How do you grip a protein surface where greasy and aromatic side chains sit among polar and charged ones? A binder has to cover the first kind without burying the second away from water and leaving them unpartnered. That is the problem posed by a largely helical site on our target, a sensory transduction regulator from Halobacteriales.

The target sequence: MREEQGSETKEALVSAFAEFGGENLRDIWLFDQSDFEMLYLRDDVADKLEEIDVSKFVDNERFGFVTRDTYDQLYYASYRYTVRGFDDFEQFRMFFADDERNVGVFASLDLKSGGHDYESLFQHVTDIASGYDVPTVAVAETDQ

The starting design, a 78-residue minibinder: SDEEEEENVRIAKKLKKKIKKMIKEGKKIDNSPEAKYELKEEIAETIIKEAEKQGLDNKNLIAKLLPILDWAEIQLAQ

Here is the predicted structure of the unmutated complex.
């Protein structure tokens, strides 16, 4: 049951990112402290990733848990999301949390004329998260 | 005030120097992802302790300290 609800959350997340990014959506990754899971990967990006270790990118995104917690502990501001800009794409990252779980999602998008409205994406994803359980990161398959 | 701002800048600069040293020494000992994550937690604790020492109502100072955490993340990712 819990895994089935997590699957519904993941499907809703993928749909939200796909609606937002369209052709510009490159990839979506779900992660926690220990594991990560690919939710979407565009074919041309997959070619680029064959030569790199995705876990190293995820390790960098895990640092965000500490940042979010520090902002909260200092009562300065509530963390919402981070956007990183690169030469030819951008990366969006946000977190989900409940009493038991601490999970993040990040996605990359091709650059868009006029920019992407990441605030609207954050609101949409947050609305989805309010309607479902926090998603569970699936463990990588054992056949590889 | 100008005097308060100058003091806040001095505090942030001194803390960043301390954190730069922590990163340099920590990476020499263990540069694994787990060790780097723990080092970022230690850096965050250092920032929190300084903010508590100076007063959590000093929001102008806290606004200068929090970016040090983002800067540290970039250094650790290298």
């Amino acid at each position: 049951m819990r895994e089935e609800q997590g699957s519904e959350t993941k499907e809703a997340l993928v749909s939200a990112f796909a609606e937002f990014g369209g052709e510009n959506l490159r990839d979506i990754w779900l992660f926690d402290q220990s594991d990560f899971e690919m939710l979407y990967l565009r074919d041309d990006v997959a070619d680029k990733l064959e030569e790199i270790d995705v876990s190293k990118f995820v390790d960098n995104e895990r640092f965000g848990f500490v940042t979010r917690d520090t902002y909260d502990q200092l009562y300065y501001a509530s963390y919402r999301y981070t956007v990183r800009g690169f030469d030819d794409f951008e990366q969006f990252r946000m977190f989900f949390a409940d009493d038991e779980r601490n999970v993040g999602v990040f996605a990359s998008l091709d650059l868009k004329s006029g920019g992407h409205d990441y605030e609207s994406l954050f609101q949409h994803v947050t609305d989805i998260a309010s309607g479902y359980d926090v998603p569970t990161v699936a463990v990588a398959e054992t056949d590889q | 005030s100008d005097e308060e701002e100058e003091e806040n800048v001095r505090i942030a600069k001194k803390l960043k120097k301390k954190i730069k040293k922590m990163i340099k020494e920590g990476k020499k000992i263990d540069n694994s992802p787990e060790a780097k994550y723990e080092l970022k937690e230690e850096i965050a604790e250092t920032i929190i302790k300084e903010a508590e020492k100076q007063g959590l109502d000093n929001k102008n100072l806290i606004a200068k300290l929090l970016p040090i955490l983002d800067w540290a993340e970039i250094q650790l990712a290298q």

Every structure and binding effect described here is computed, and none is measured.

The binder starts with its second and third helices against the target. Its K36, Y37, K40, E73 and L76 gather around the target's F63 and V66, while its I48, A51, I62 and L66 meet the target's L74 and nearby residues. Each candidate is made from the running best and compared with it.

## Candidate 1: K36F

Does K36F enhance binding to the target? Yes, it is predicted to. In the binder's second helix, lysine and phenylalanine both rest against target F63, but a ring may suit that aromatic neighbour better. The backbone of binder Q78 also gains a hydrogen bond to target N60. This candidate becomes the running best.

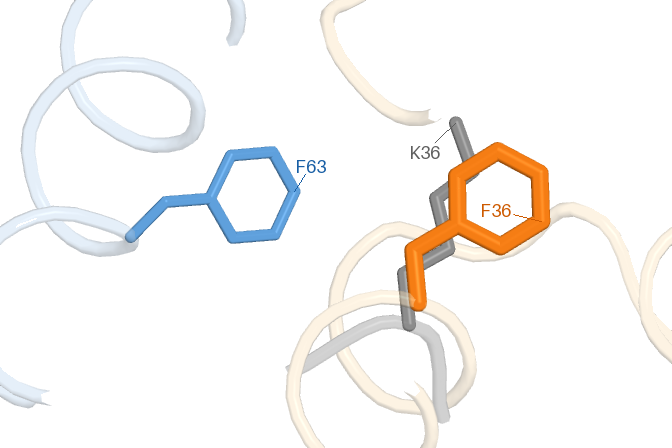
K36F beside target F63, with the old side chain in gray, the new one in orange and the target in blue. The close-ups each come from a single predicted structure, whose polar contacts are dashed; some don't hold up in repeat predictions, and the text doesn't count them.

## Candidate 2: D70K/A77L

Does D70K/A77L strengthen or weaken the complex? It weakens it greatly in the prediction. Binder D70, in the third helix, had hydrogen-bonded to target Y71, while A77, in the tail, only grazed target N60 and F63. The variant has no reliable bound structure, so contacts cannot tell us which edit is responsible.

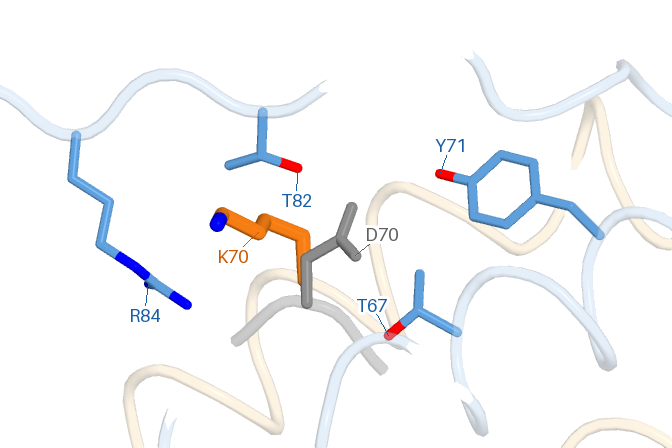
D70K overlaid on the earlier pose, near target T67, Y71, T82 and R84.

## Candidate 3: I48Q/L76R

What is I48Q/L76R likely to do to binding? It is expected to diminish it sharply. Binder I48 had nestled against target T70, Q73 and L74, and binder L76 against target F63. Polar replacements plausibly spoil both patches, though the new arrangement is too uncertain to inspect.

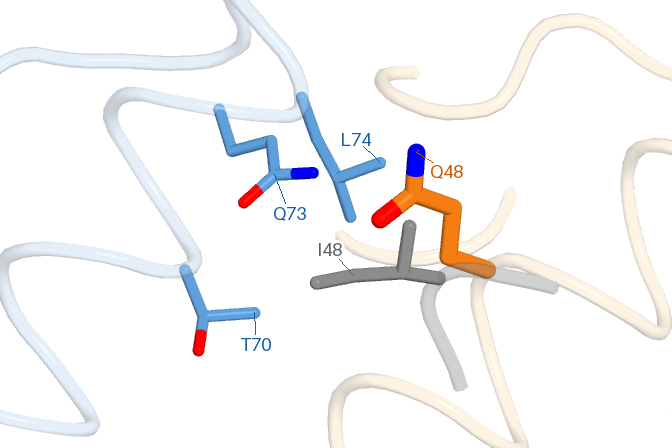
I48Q overlaid on the earlier pose, near target T70, Q73 and L74.

## Candidate 4: A77N

Does A77N damage binding? It does; predicted binding suffers. Asparagine reaches target N60 and hydrogen-bonds to it, where alanine hardly made contact. But binder Q78 loses its backbone bond to that same residue, and binder E73 loses a hydrogen bond to target T67 and a salt bridge to target R93. The new bond seems to cost more than it brings.

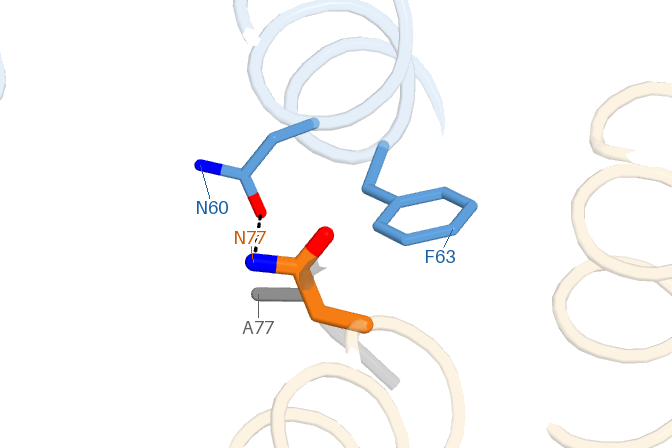
A77N with target N60 and F63.

## Candidate 5: Y37L/K59E

Does Y37L/K59E push affinity up or down? Far down, according to the prediction. Binder Y37, in the second helix, had hydrogen-bonded to target Q33 and lain across R62, F63 and V66. Leucine keeps only F63. Binder position 59 skims target Y76 with either charge, and binder Q78 gains contact with target K56. The contacts point toward the missing tyrosine, but the edits are not separated.

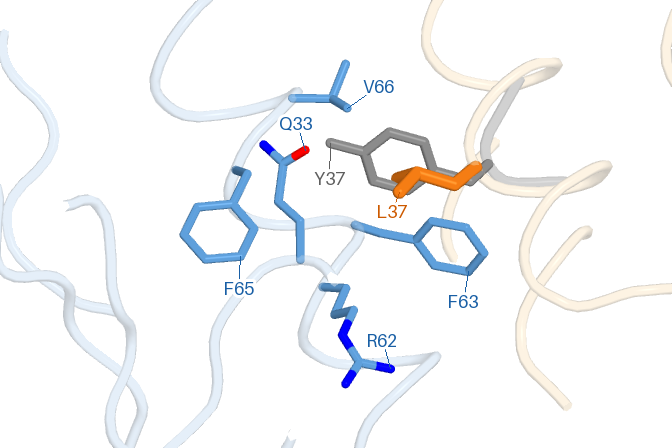
Y37L with target Q33, R62, F63, F65 and V66.

## Candidate 6: Y37I/A77L

Does Y37I/A77L show enhanced affinity over the running best? No, its computed affinity is diminished. Isoleucine holds target R62 and F63 but gives up Q33 and V66, while the new leucine settles against target N60 and F63. Binder K59 gains a hydrogen bond to the backbone of target Y75, and binder E73 loses its links to target T67 and R93. The gains apparently fall short of the losses.

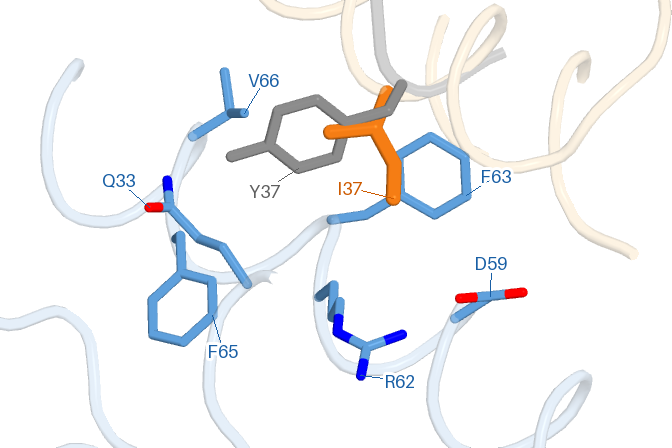
Y37I with target Q33, D59, R62, F63, F65 and V66.

## Candidate 7: E41K/A51V/D70H

Does E41K/A51V/D70H enhance binding? No, it greatly reduces predicted binding. Binder E41 had brushed target V66, binder A51 had sat against target L74, and binder D70 had bonded to target Y71. With a charge reversal, extra bulk and a new ring arriving together, and no trustworthy placement of the binder, the cause stays open.

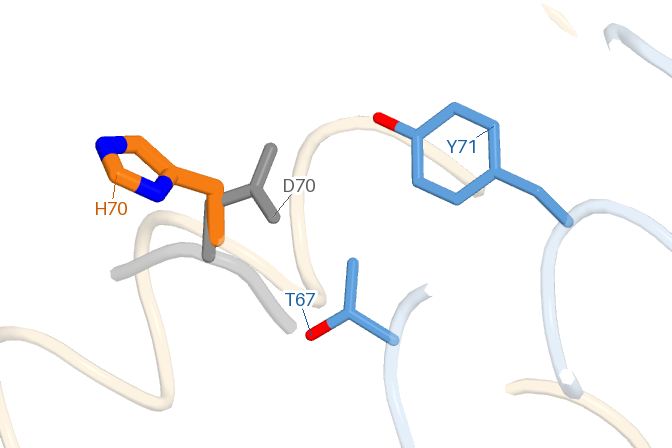
D70H overlaid on the earlier pose, near target T67 and Y71.

## Candidate 8: A44Q/I62V/L66A

Does A44Q/I62V/L66A strengthen or weaken the complex? It is predicted to weaken it severely. In the binder's third helix, I62 and L66 had covered target L74 and Y76, with L66 also reaching T70 and Y71. Shrinking both may hollow out this hydrophobic patch, and glutamine may crowd the spot where binder A44 approached target V66 and T70. No dependable structure emerges to check either idea.

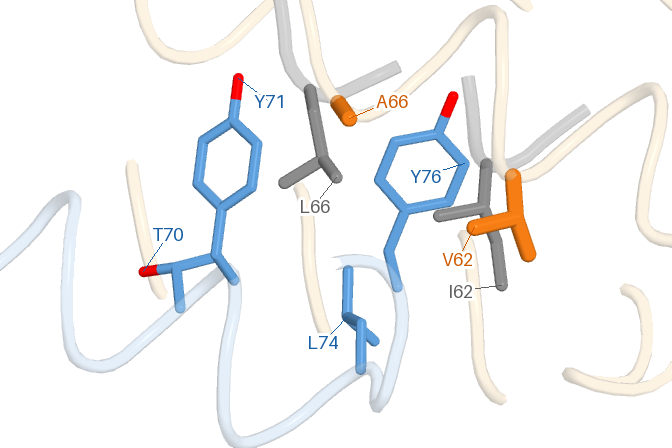
L66A and I62V overlaid on the earlier pose, near target T70, Y71, L74 and Y76.

## Candidate 9: E73F

What is E73F likely to do to binding? The prediction is a large loss. From the third helix, binder E73 had touched target F63, hydrogen-bonded to T67 and formed salt bridges with R84 and R93. Phenylalanine can replace none of those polar bonds, which probably explains why the variant finds no convincing way to sit.

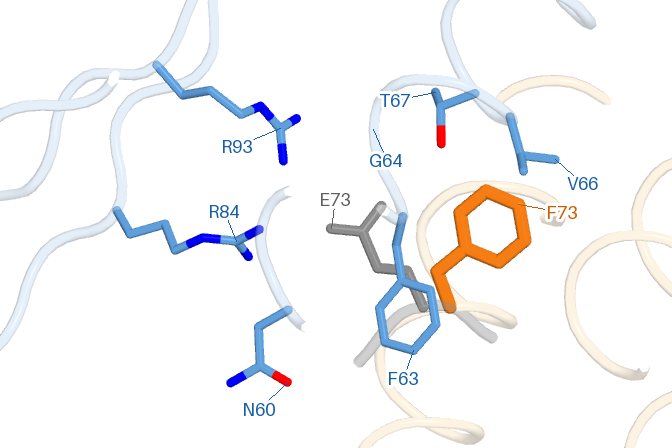
E73F overlaid on the earlier pose, near target F63, T67, R84 and R93.

## Candidate 10: L15M/K40L/D70G

Does L15M/K40L/D70G damage binding? It doesn't; predicted binding improves. Leucine at binder position 40 keeps lysine's contacts with target F63 and V66, while giving up hydrogen bonds to T67 and the F63 backbone. An uncharged side chain may be cheaper to bury there.

Glycine drops the bond to target Y71, and position 15, in the binder's first helix, has no lasting contact either way. Binder K59 gains a bond to the backbone of target Y75, and binder E73 loses its salt bridge to target R93. No single edit can claim the credit, and all three join K36F in the running best.

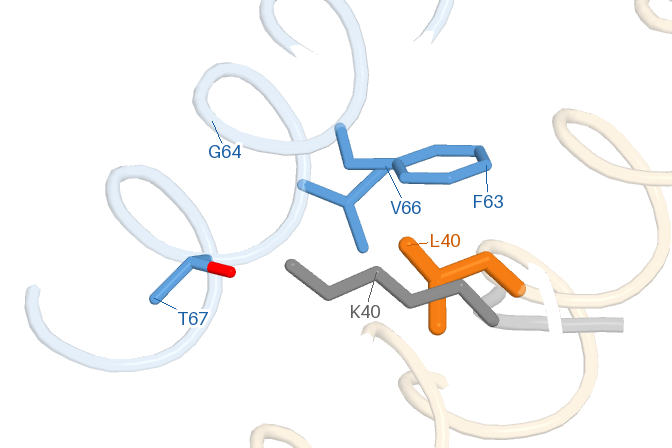
K40L with target F63, G64, V66 and T67.

## Candidate 11: A51I/L66V

Does A51I/L66V push affinity up or down? Computed affinity goes down steeply. Binder position 51 still meets target L74, but valine at 66 keeps only target Y71, letting go of L74 and Y76. Binder I62 also slips off target L74. Thinner coverage of this patch seems to outweigh gains elsewhere, including a restored salt bridge to target R93.

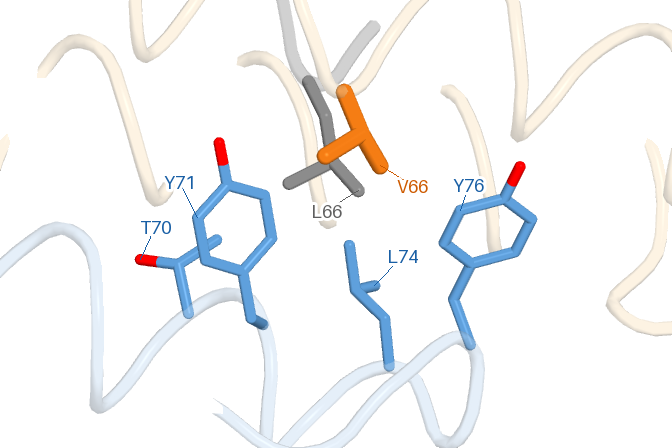
L66V with target T70, Y71, L74 and Y76.

## Candidate 12: F36Y/I48L

Does F36Y/I48L show enhanced affinity over the running best? No, its predicted affinity is lower. Both positions keep their target partners: F63 for the ring, and T70, Q73 and L74 for the leucine. Binder A51 loses target L74, but other contacts appear, so the contacts offer no clear explanation.

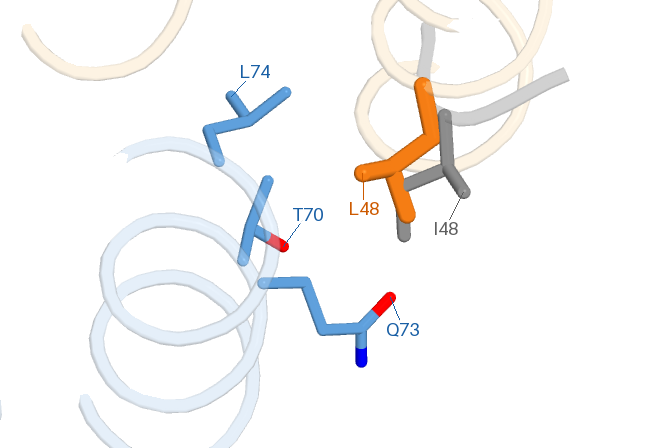
I48L with target T70, Q73 and L74.

## Candidate 13: F36W/Y37I

Does F36W/Y37I enhance binding? No, modelled binding falls a long way. Tryptophan still leans on target F63, while isoleucine again loses target V66 and the hydrogen bond to Q33. That fits a need for tyrosine at binder position 37, although the bulkier ring next door may contribute.

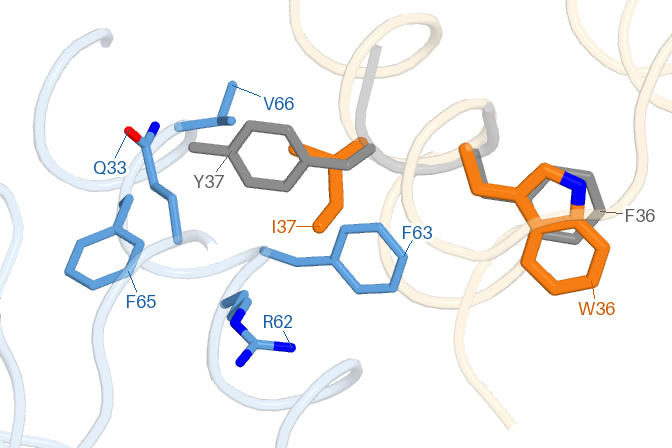
Y37I and F36W with target Q33, R62, F63, F65 and V66.

## Candidate 14: Y37D

Does Y37D strengthen or weaken the complex? It weakens the modelled complex greatly, and this time the tyrosine is changed alone. Aspartate loses target Q33 and V66 and scarcely reaches R62 and F63. An acid near an arginine can look attractive, but no salt bridge appears. This spot seems to need the tyrosine's reach and broad face.

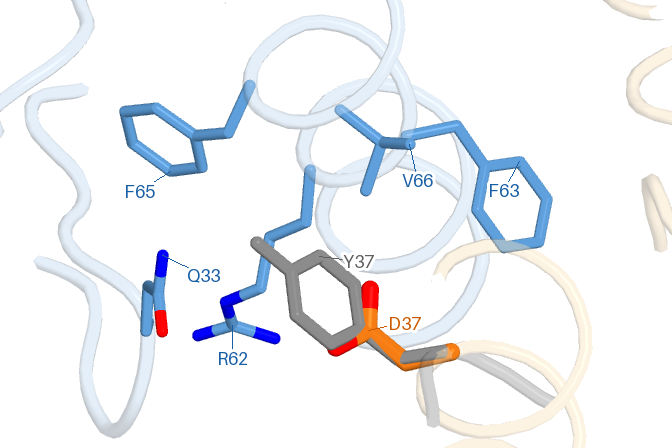
Y37D with target Q33, R62, F63, F65 and V66.

## Candidate 15: L66K/L69P

What is L66K/L69P likely to do to binding? It is expected to diminish it drastically. Binder L66 had covered target Y71, L74 and Y76, and binder L69 had touched target T70. Lysine brings charge to a greasy patch, and proline, lacking a backbone NH, tends to break helices. Either could explain why the binder can no longer be placed with confidence.

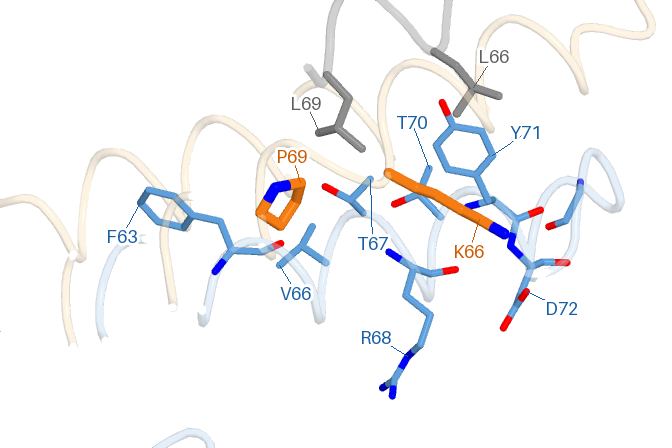
L66K and L69P overlaid on the earlier pose, near target T67, T70 and Y71.

## Candidate 16: E73K

Does E73K damage binding? It does; predicted binding suffers badly. The binder's glutamate had bonded to target T67 and paired with target R84, which lysine would be expected to repel. The variant's bound geometry is uncertain, but together with E73F, the result suggests that the negative charge matters.

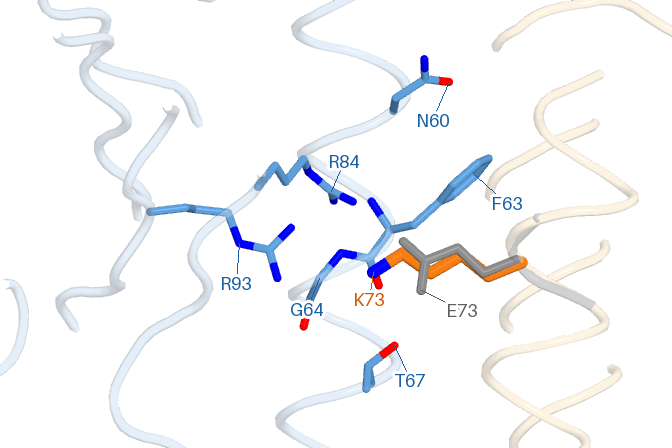
E73K overlaid on the earlier pose, near target F63, T67, R84 and R93.

## Candidate 17: F36K/A77Y

Does F36K/A77Y push affinity up or down? Up, in the prediction. Where alanine barely reached, binder Y77 lies against target N60 and F63 and hydrogen-bonds to R84. Binder Q78 also settles onto target N60, and the restored K36 still touches target F63.

Tyrosine's ring and hydroxyl plausibly suit this mixed surface, and lysine at 36 was the less favored choice earlier, but A77Y is not tested alone. Both edits enter the running best, undoing K36F.

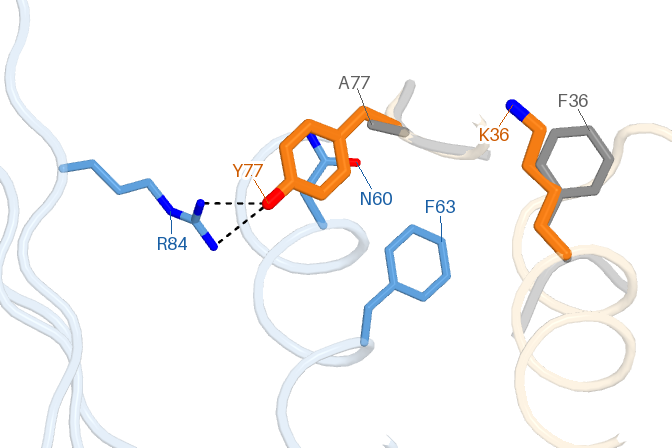
A77Y and F36K with target N60, F63 and R84.

## Candidate 18: L66K

Does L66K show enhanced affinity over the running best? No, computed affinity is much diminished. Lysine keeps target Y71 but loses L74 and Y76, and binder I48 and A51 come away from target L74 too. Even without a proline nearby, a charge here appears to unsettle the hydrophobic cluster.

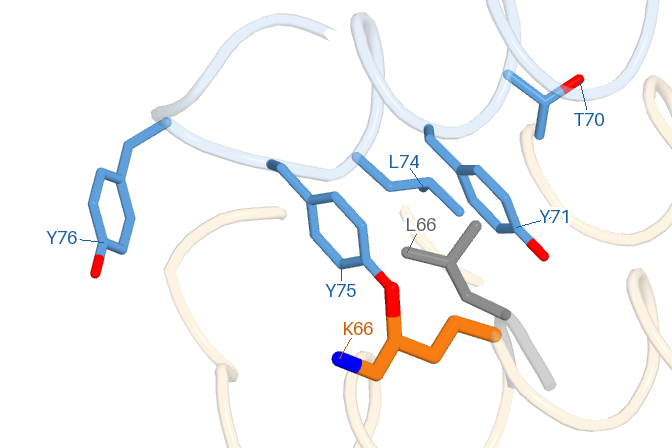
L66K with target T70, Y71, L74, Y75 and Y76.

## Candidate 19: L66E

Does L66E enhance binding? No, it is predicted to reduce binding heavily. Glutamate gains a hydrogen bond to target Y71 but abandons L74 and Y76, and binder I48 and A51 again lose target L74. Since both charges fare poorly, the likely problem is the loss of leucine's nonpolar fit.

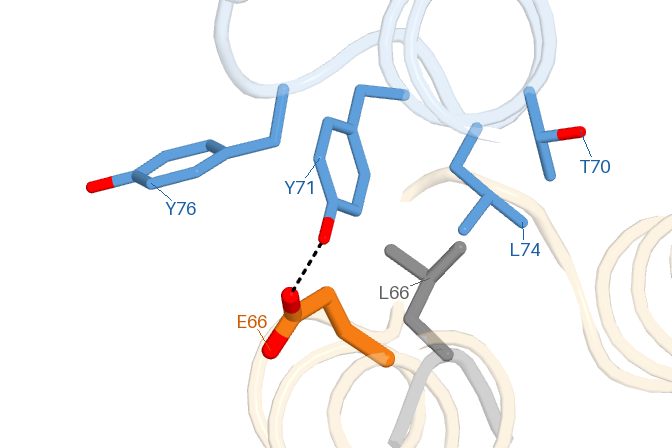
L66E with target T70, Y71, L74 and Y76.

## What this target wants

The overall best is candidate 17, which differs from the start by L15M/K40L/D70G/A77Y. It is predicted to bind far better than the starting design, and its interface is modelled with confidence.

Its sequence: SDEEEEENVRIAKKMKKKIKKMIKEGKKIDNSPEAKYELLEEIAETIIKEAEKQGLDNKNLIAKLLPILGWAEIQLYQ

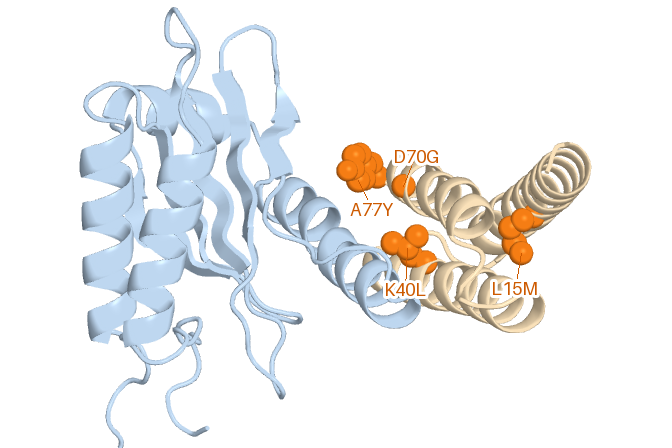
The final complex, with the target in pale blue, the binder in pale orange and side chains that differ from the start as orange spheres.

The predictions favor a binder that covers two hydrophobic patches and satisfies the polar groups beside them. At target Y71, L74 and Y76, they favor leucine at binder position 66, supported by I48, A51 and I62. Every candidate that shortens or charges that leucine fares far worse.

Around target F63 and V66, they favor a tyrosine at binder position 37 that reaches target Q33, and a glutamate at 73 that engages target T67 and R84. Leucine at 40 and tyrosine at 77 belong to the favored combination, though each arrives with other edits. Position 36 can accommodate lysine or phenylalanine.

The predictions argue against trading the binder's Y37 for smaller side chains, removing the charge of its E73, or putting polar groups into its hydrophobic cluster. Nor do they reward a new hydrogen bond for its own sake: as A77N and L66E suggest, it has to be weighed against the contacts it displaces.